User: An arginine, paired with a second on the same helix, stands out in a lysine-rich site on MJ1408, an uncharacterized protein from Methanocaldococcus jannaschii.

The target is: MSREANPFKKMPTILMPDELMAKALRRGEKVANEMRQKELPWLLKARFVEEHKVRTIASVVADNLQKVIDKTPPVRKLPKFYQEMVEVLVGIDDFKKSMGAFKWASELVRKLGNEYARKIRKARTPQQAGKLRKEFVGRVKSILEQIHPEMAFVAVAREKLKDLPTFKDLPTVVIAGYPNVGKSTLLKKLTGADVEINSYPFTTKGINVGYIGEIQMVDTPGLLDRPLYERNDIELQAILALNYLANLILFIIDASEFCGYTIEEQINLLKEIKDLFKAPIVVAINKIDLVDEERVKEIEEKLKEVGIEEILKISADKDIGLDELKERLKKIAIKEFLKDKDAENKELEC

The starting nanobody is: QVQLVESGGGLVQAGGSLRLSCAASGFTFSRYDMAWFRRAPGKEREFVAAISWSGGDTFYTDSVKGRFTISRDHAKNTVSLQMNSLRPEDTAVYYCAAEIGYTPDEYLHTSEYDYWGQGTRVTVSA

Backbone model:
């Protein structure tokens, strides 16, 4: 887990073949104009003009392609969350293949630039020097068109990856539950007034990130707030990437059912999350101020029947039980975070 | 033909505001980063502000941060610079600049931009 910005945020814009070639030709013509100012014999000047034009075009093209490689993190070195998101959103193998194509083209353009520059220095006429430069430009255009599919692929990949959320390397609690059970109110009460909104695939509302001291709290509207069996495979894979972040899941139940979902429906969602996520689950029974104690006991008994051992009773609106919840979340999240760090160390030793 | 045409310059008293506009034509505006540079009398052009082609990232030199706001309008193919709390030190000719694509950390220098406007003069009186 990175403690810094999204590792893909520094990727440059991917230029298409015509765009990159046009930029290179503009820069080449600027250099050519500078070389024409030199006082040189007619043939030597023609050679210098065309040679420097070729070298500039080669540099602009090759450096642009290489910069994409240099500013793109190696996938295998990323935290597992980001590796999974690359696989889900674009495909790791195709991404690696495309970076290889950029490298191949960059190296070939540099090689051809050097080769044609040497040929131009030996040109016997200005016309021959110009013909060699035109041949070089044609070869570069052909190389760029050959990797056009990879350039287009990386352009799409950049757009999908540049807005991935940034998570700190901290104990992390992911909040789940149906809409209107009080998730947003609880997050604000536990973490303070301001939360950060971040993009996440397959939700237009983004995710909300807040903190309790060094505990990272993540609310996922549109992700863990409806039945998971309704998701297509790609959406589900993106949701399950949260397994690499979550040290603890906090599931919120609305005891009053005013959210519009029965306790049975809420427990069914809980069961789906329990089956698909590795992290332990704490359940908070919210809105206890709106129901009697016997109803809360019934809910608690149903939760124990499905294997939930950590149950808290709260009212986010009335500030009931929040201090105990906060302390329980901290203890469990820190314990699980340290446990995951130990497992990561053993995996690296293999 | 690529054209960048600045407008909105003029004379203003210190503490006042101006809004500069740059109309762009002759290229696919949505593919280009846009920037503002300025040249004070006797000095070289210096970076003022830049905005990414998508409009999602903006950058400012330290001396204008919090006072100037860069924005772009894709429907009108314009980039604007809202200049508030103007100071006599802001007196300069302001230039609009454009270049295709975006490379992080490569927006500060005049050599990063191939296309330039003719400039619009801003004078801030004490």
């Amino acid at each position: 887990m990175s403690r810094e910005a999204n590792p893909f945020k520094k990727m440059p814009t991917i230029l298409m073949p015509d765009e990159l070639m046009a930029k290179a030709l503009r820069r080449g013509e600027k250099v050519a104009n500078e070389m024409r100012q030199k006082e040189l014999p007619w043939l030597l000047k023609a050679r210098f003009v065309e040679e420097h034009k070729v070298r500039t075009i080669a540099s602009v093209v090759a450096d642009n392609l290489q910069k994409v490689i240099d500013k793109t993190p190696p996938v295998r070195k990323l935290p597992k969350f980001y590796q999974e998101m690359v696989e889900v959103l674009v495909g790791i193998d195709d991404f690696k293949k495309s970076m290889g194509a950029f490298k191949w083209a960059s190296e070939l353009v540099r090689k051809l630039g050097n080769e044609y520059a040497r040929k131009i220095r030996k040109a016997r006429t200005p016309q021959q020097a110009g013909k060699l430069r035109k041949e070089f430009v044609g070869r570069v255009k052909s190389i760029l068109e050959q990797i056009h599919p990879e350039m287009a692929f990386v352009a799409v990949a950049r757009e999908k990856l540049k807005d991935l959320p940034t998570f700190k390397d901290l104990p992390t609690v992911v909040i789940a539950g149906y809409p209107n059970v009080g998730k947003s109110t609880l997050l604000k009460k536990l973490t303070g007034a301001d939360v950060e909104i971040n993009s996440y695939p397959f939700t237009t509302k983004g995710i909300n990130v807040g903190y309790i001291g060094e505990i990272q709290m993540v609310d996922t509207p549109g992700l863990l707030d409806r039945p998971l069996y309704e998701r297509n495979d790609i959406e589900l894979q993106a949701i399950l990437a949260l397994n690499y972040l979550a040290n603890l899941i906090l599931f919120i139940i609305d005891a009053s059912e005013f959210c519009g979902y029965t306790i049975e429906e809420q427990i069914n969602l809980l069961k789906e999350i329990k089956d698909l996520f590795k992290a332990p689950i704490v359940v908070a029974i919210n809105k206890i101020d709106l129901v009697d104690e016997e109803r809360v006991k019934e809910i608690e008994e149903k939760l124990k029947e499905v294997g939930i051992e950590e149950i808290l009773k709260i009212s986010a609106d009335k500030d009931i039980g929040l201090d105990e919840l906060k302390e329980r979340l901290k203890k469990i999240a820190i314990k699980e975070f340290l446990k995951d760090k130990d497992a990561e160390n053993k995996e690296l030793e293999c | 033909q690529v054209q960048l045409v600045e407008s909105g310059g003029g004379l203003v008293q210190a503490g006042g505001s101006l809004r500069l506009s740059c109309a762009a034509s002759g290229f696919t505006f949505s593919r280009y980063d846009m920037a503002w540079f300025r040249r004070a009398p006797g000095k070289e052009r210096e970076f003022v502000a830049a905005i990414s082609w998508s409009g999602g990232d903006t950058f400012y030199t330290d001396s204008v941060k919090g006072r100037f706001t860069i924005s772009r309008d894709h429907a009108k193919n314009t980039v604007s610079l809202q200049m508030n709390s103007l100071r006599p030190e802001d007196t300069a000719v302001y230039y609009c600049a454009a270049e295709i694509g975006y490379t992080p950390d490569e927006y500060l220098h005049t050599s990063e931009y191939d296309y330039w406007g003719q400039g619009t003069r801003v004078t801030v009186s004490a």

How do they meet?

Model: All structures and binding effects here are computed, not measured. Numbering runs sequentially along each chain. In the binder's CDR3 loop, E99 and D114 form salt bridges with those arginines, target R26 and R27. Binder I100 rests against target L15 and E19, and binder Y102 hydrogen-bonds through its backbone to target T13.

User: What happens if the binder takes W to N at position 53, I to K at 100, E to W at 106 and D to I at 114?

Model: These substitutions are predicted to diminish binding greatly, so the start remains the working design. No reliable pose emerges. Removing the acids that pair with target K67, R26 and R27 plausibly hurts, but blame cannot be assigned individually.

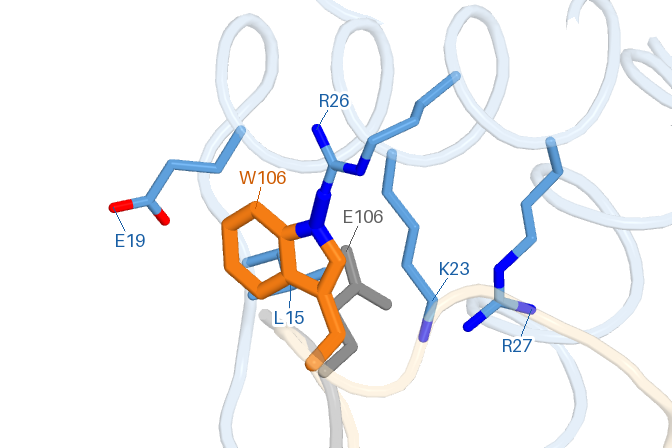
E to W at position 106, old binder overlaid on the new pose, with the old side chain gray, the new orange, and target residues including K23, R26 and R27 blue. Throughout, dashed lines are the polar contacts of just the one model drawn; the text follows the consensus of the predictions, so the two can differ.

User: And D to E at position 33, S to E at 54, I to L at 100, Y to W at 102 and E to Y at 112?

Model: This set is predicted to boost binding and becomes the working design. Binder E54 gains salt bridges to target R158 and K162, despite nearby target E159. W102 keeps the backbone bonds and adds packing against target P12, while Y112's backbone bonds to target R27. Any of these may contribute.

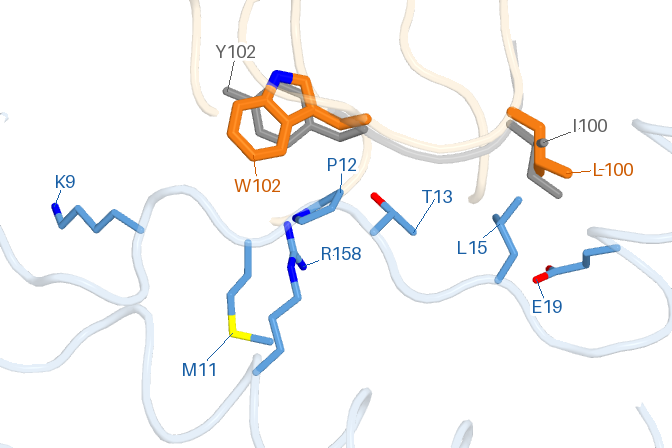
Y to W at position 102 and I to L at 100, with target P12, T13, L15 and E19.

User: What about R to N at position 31, D to E at 105 and D to W at 114?

Model: Binding is predicted to diminish sharply, and the set is dropped. The binder cannot be placed confidently. Previously R31 held target E19 and the I14 backbone, and D114 paired with target R26, R27 and K30, so lost charge pairing is a likely cause.

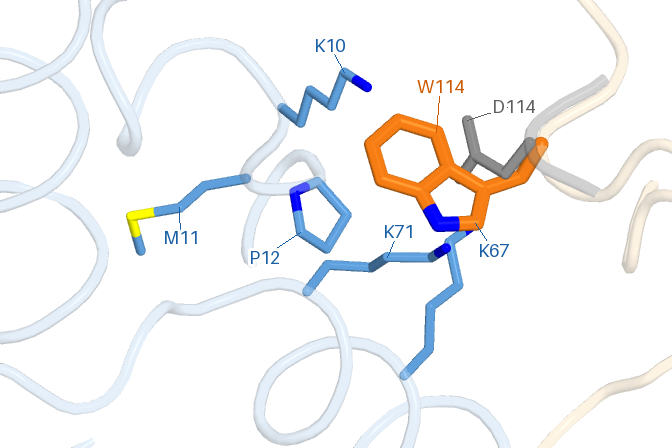
D to W at position 114, old binder overlaid on the new pose, with target K10, P12, K67 and K71.

User: L to I at position 100, with H to P at 109?

Model: The pair is predicted to diminish binding and is not kept. Position 100 retains its partners, but contacts with target T13, P12 and K71 are lost elsewhere. Binder P109 has no stable target contact, though proline might distort CDR3.

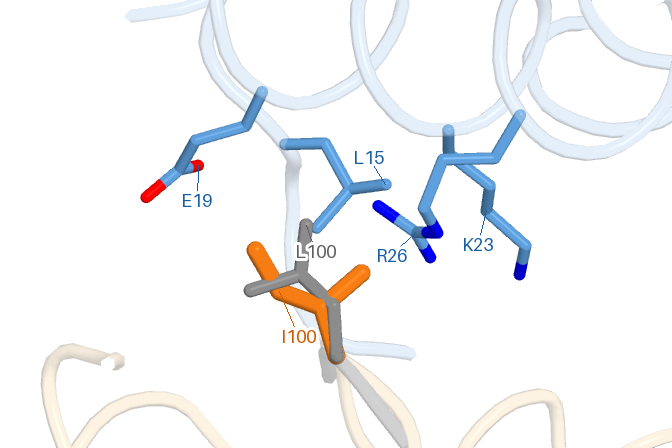
L to I at position 100, with target L15 and E19.

User: G to S at position 55, L to V at 100 and S to Y at 111?

Model: Together they are predicted to boost binding, giving a new working design. The contacts do not explain why: V100 keeps only target L15, S55 and Y111 merely graze the target, and binder W53 loses its hold on target T13.

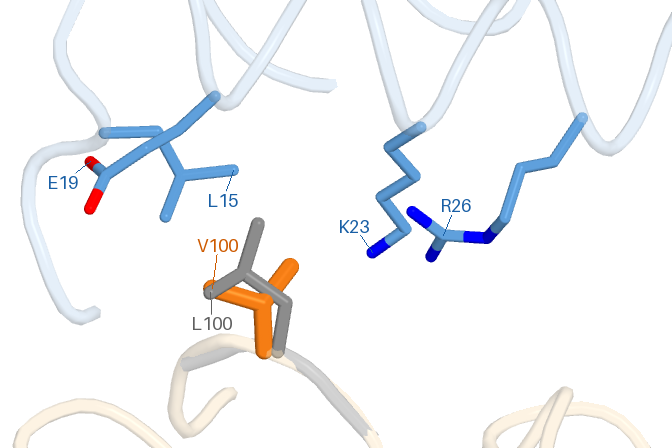
L to V at position 100, with target L15 and E19.

User: How does a round with T to R at position 28, S to N at 52 and V to I at 100 fare?

Model: Predicted binding is about the same, so the working design stays. The longer isoleucine reaches target E19 and K23 as well as L15, but binder D105 loses its salt bridge to target K71, perhaps offsetting that.

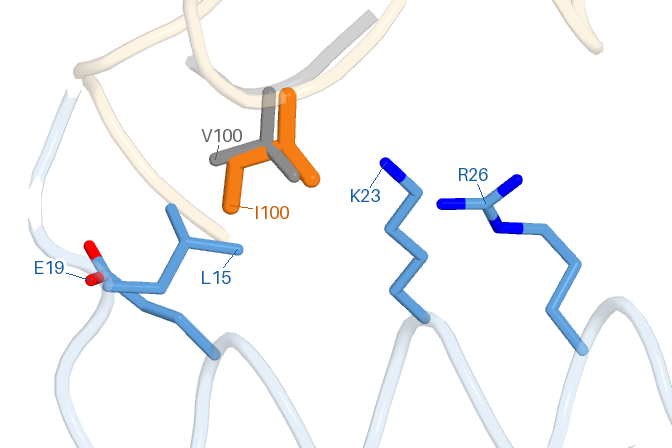
V to I at position 100, with target L15, E19 and K23.

User: V to I at position 100, Y to S at 111 and Y to F at 112?

Model: Binding is predicted to hold steady, and nothing carries forward. Isoleucine again broadens the packing. F112 keeps the bond to target R27, which uses the binder's backbone and needs no tyrosine hydroxyl.

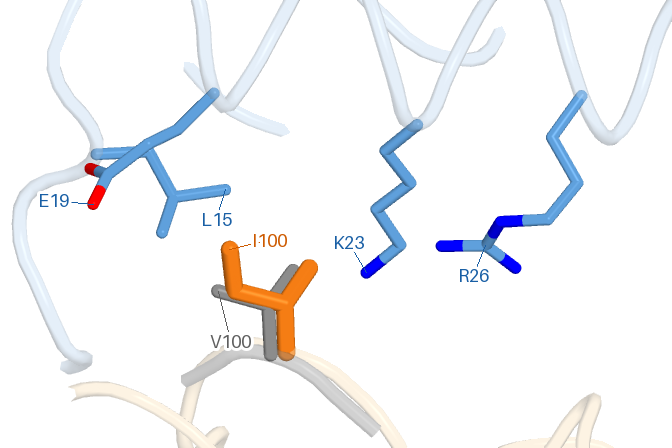
V to I at position 100, with target L15, E19 and K23.

User: And V to F at position 100, again with Y to S at 111 and Y to F at 112?

Model: This version is predicted to diminish binding and is discarded. It differs from the previous round only at position 100, implicating phenylalanine. The ring lies against target L15 and E19, but may fit less comfortably than an aliphatic side chain.

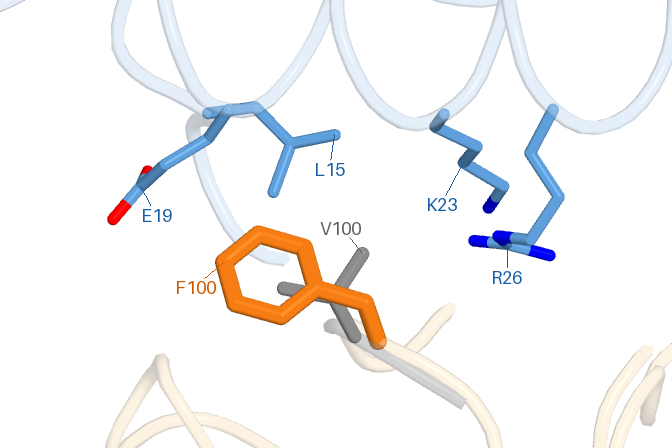
V to F at position 100, with target L15 and E19.

User: E to D at position 54, T to A at 61 and V to I at 100?

Model: Little change in binding is predicted, so the working design stands. Binder E54 has no lasting contact by now, whereas D54 pairs with target R158 and K162. Repulsion from target E159 may temper that gain. Framework position 61 makes no steady contact.

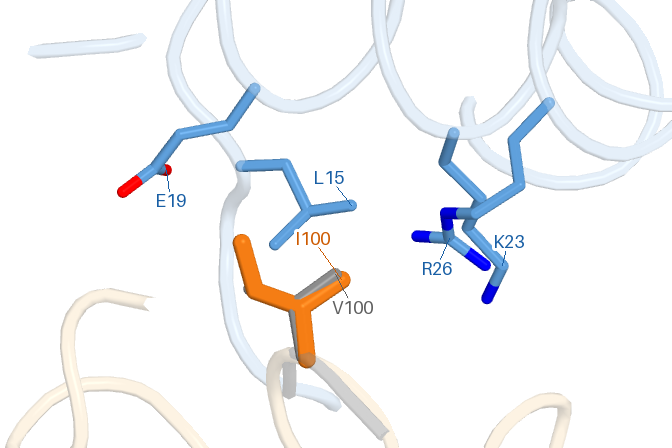
V to I at position 100, with target L15 and E19.

User: F to L at position 29, S to N at 52, V to I at 100 and Y to S at 111?

Model: These are predicted to boost binding slightly, and all enter the working design. I100 adds packing against target E19 and K23, while the others touch the target little if at all. Isoleucine brings no net gain in earlier combinations, so it cannot take sole credit.

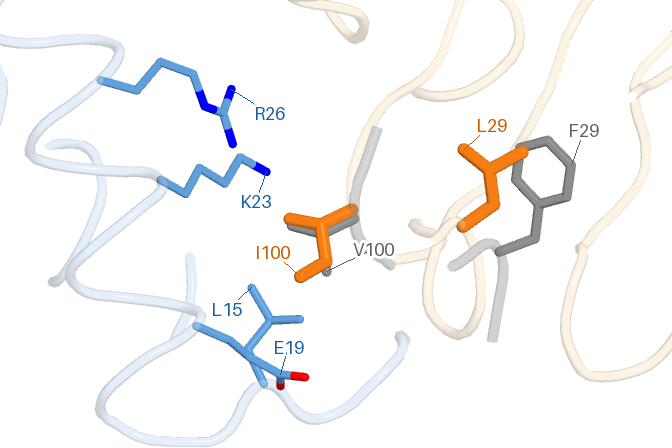
V to I at position 100 and F to L at 29, with target L15, E19 and K23.

User: N to S at position 52 and T to N at 103?

Model: Predicted binding stays level, and neither is adopted. Like threonine, N103 only brushes target P12 and K67. Salt bridges to target K162 and K71 appear elsewhere without evident benefit.

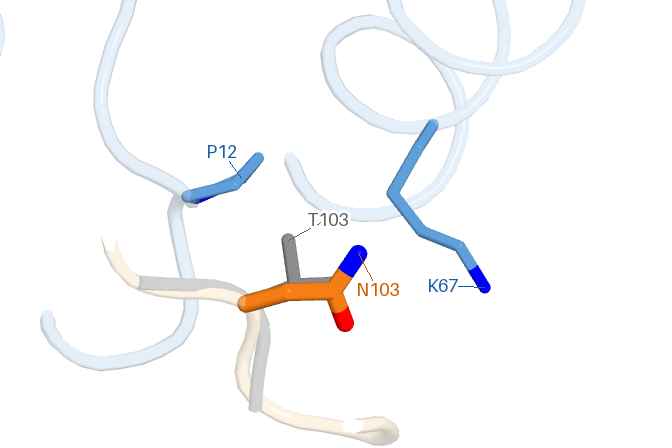
T to N at position 103, with target P12 and K67.

User: What does E to Q at position 106 do alone?

Model: It leaves predicted binding essentially unchanged, so E106 stays. Neutral glutamine gives up the salt bridge and packing with target K67. That pairing seems dispensable, or is compensated as binder T103 settles against target K67 and binder D105 pairs with target K71.

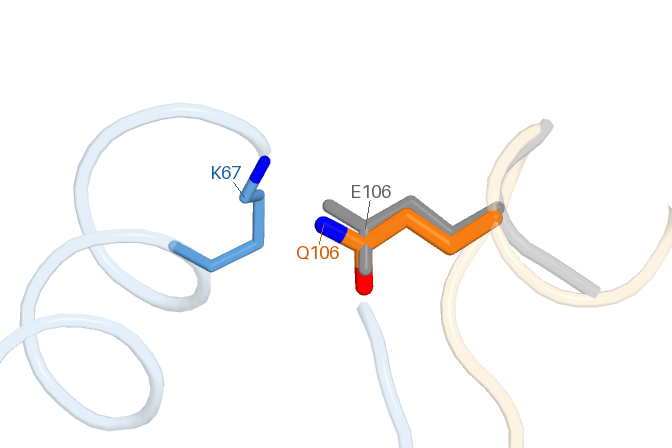
E to Q at position 106, with target K67.

User: E to D at position 54, F to Y at 59 and T to A at 61?

Model: No real shift in binding is predicted, and the working design remains. None of these positions engages the target steadily, before or after.

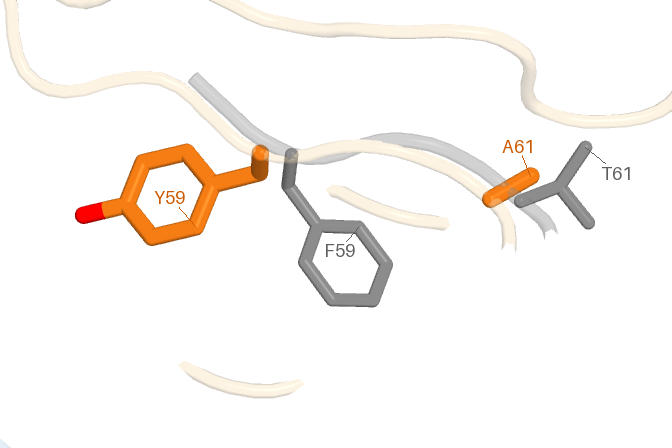
F to Y at position 59 and T to A at 61, with no target residue near enough to draw.

User: F to Y at position 27 and N to S at 52?

Model: Binding is predicted to stay much the same, so neither is kept. Both positions lack stable target contacts, and added packing between binder R31 and target E19 brings no apparent advantage.

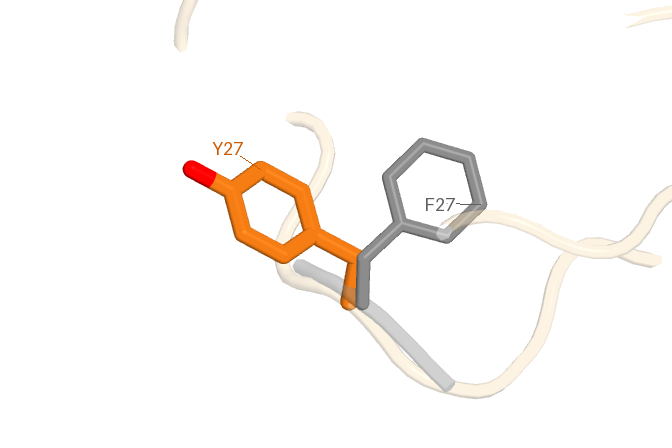
F to Y at position 27, with no target residue near enough to draw.

User: Which design comes out best?

Model: The working design from round ten, whose substitutions together are predicted to boost binding greatly over the start, with a confidently modelled interface.

Its sequence is: QVQLVESGGGLVQAGGSLRLSCAASGFTLSRYEMAWFRRAPGKEREFVAAINWESGDTFYTDSVKGRFTISRDHAKNTVSLQMNSLRPEDTAVYYCAAEIGWTPDEYLHTSYYDYWGQGTRVTVSA

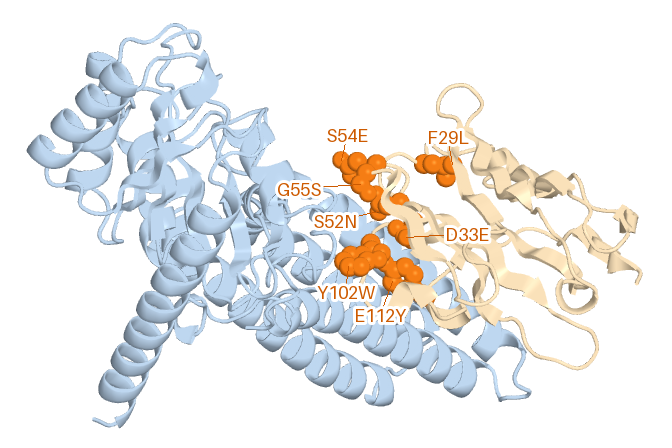
The whole final complex, target pale blue and binder pale orange, with side chains that differ from the start as orange spheres.

User: What does this target want from a binder?

Model: The predictions favor acids at binder positions 99 and 114 facing target R26 and R27, supported by binder Y115, and an arginine at 31 for target E19. Position 100 suits a branched aliphatic side chain against target L15. Binder W102 and P104 cover target P12, while the backbones at 102 and 112 bond to target T13 and R27. The acid at 106 appears optional.

The predictions disfavor phenylalanine at 100. Lysine there, proline at 109 and removal of binder R31 or D114 also look risky, though each appears only alongside other substitutions.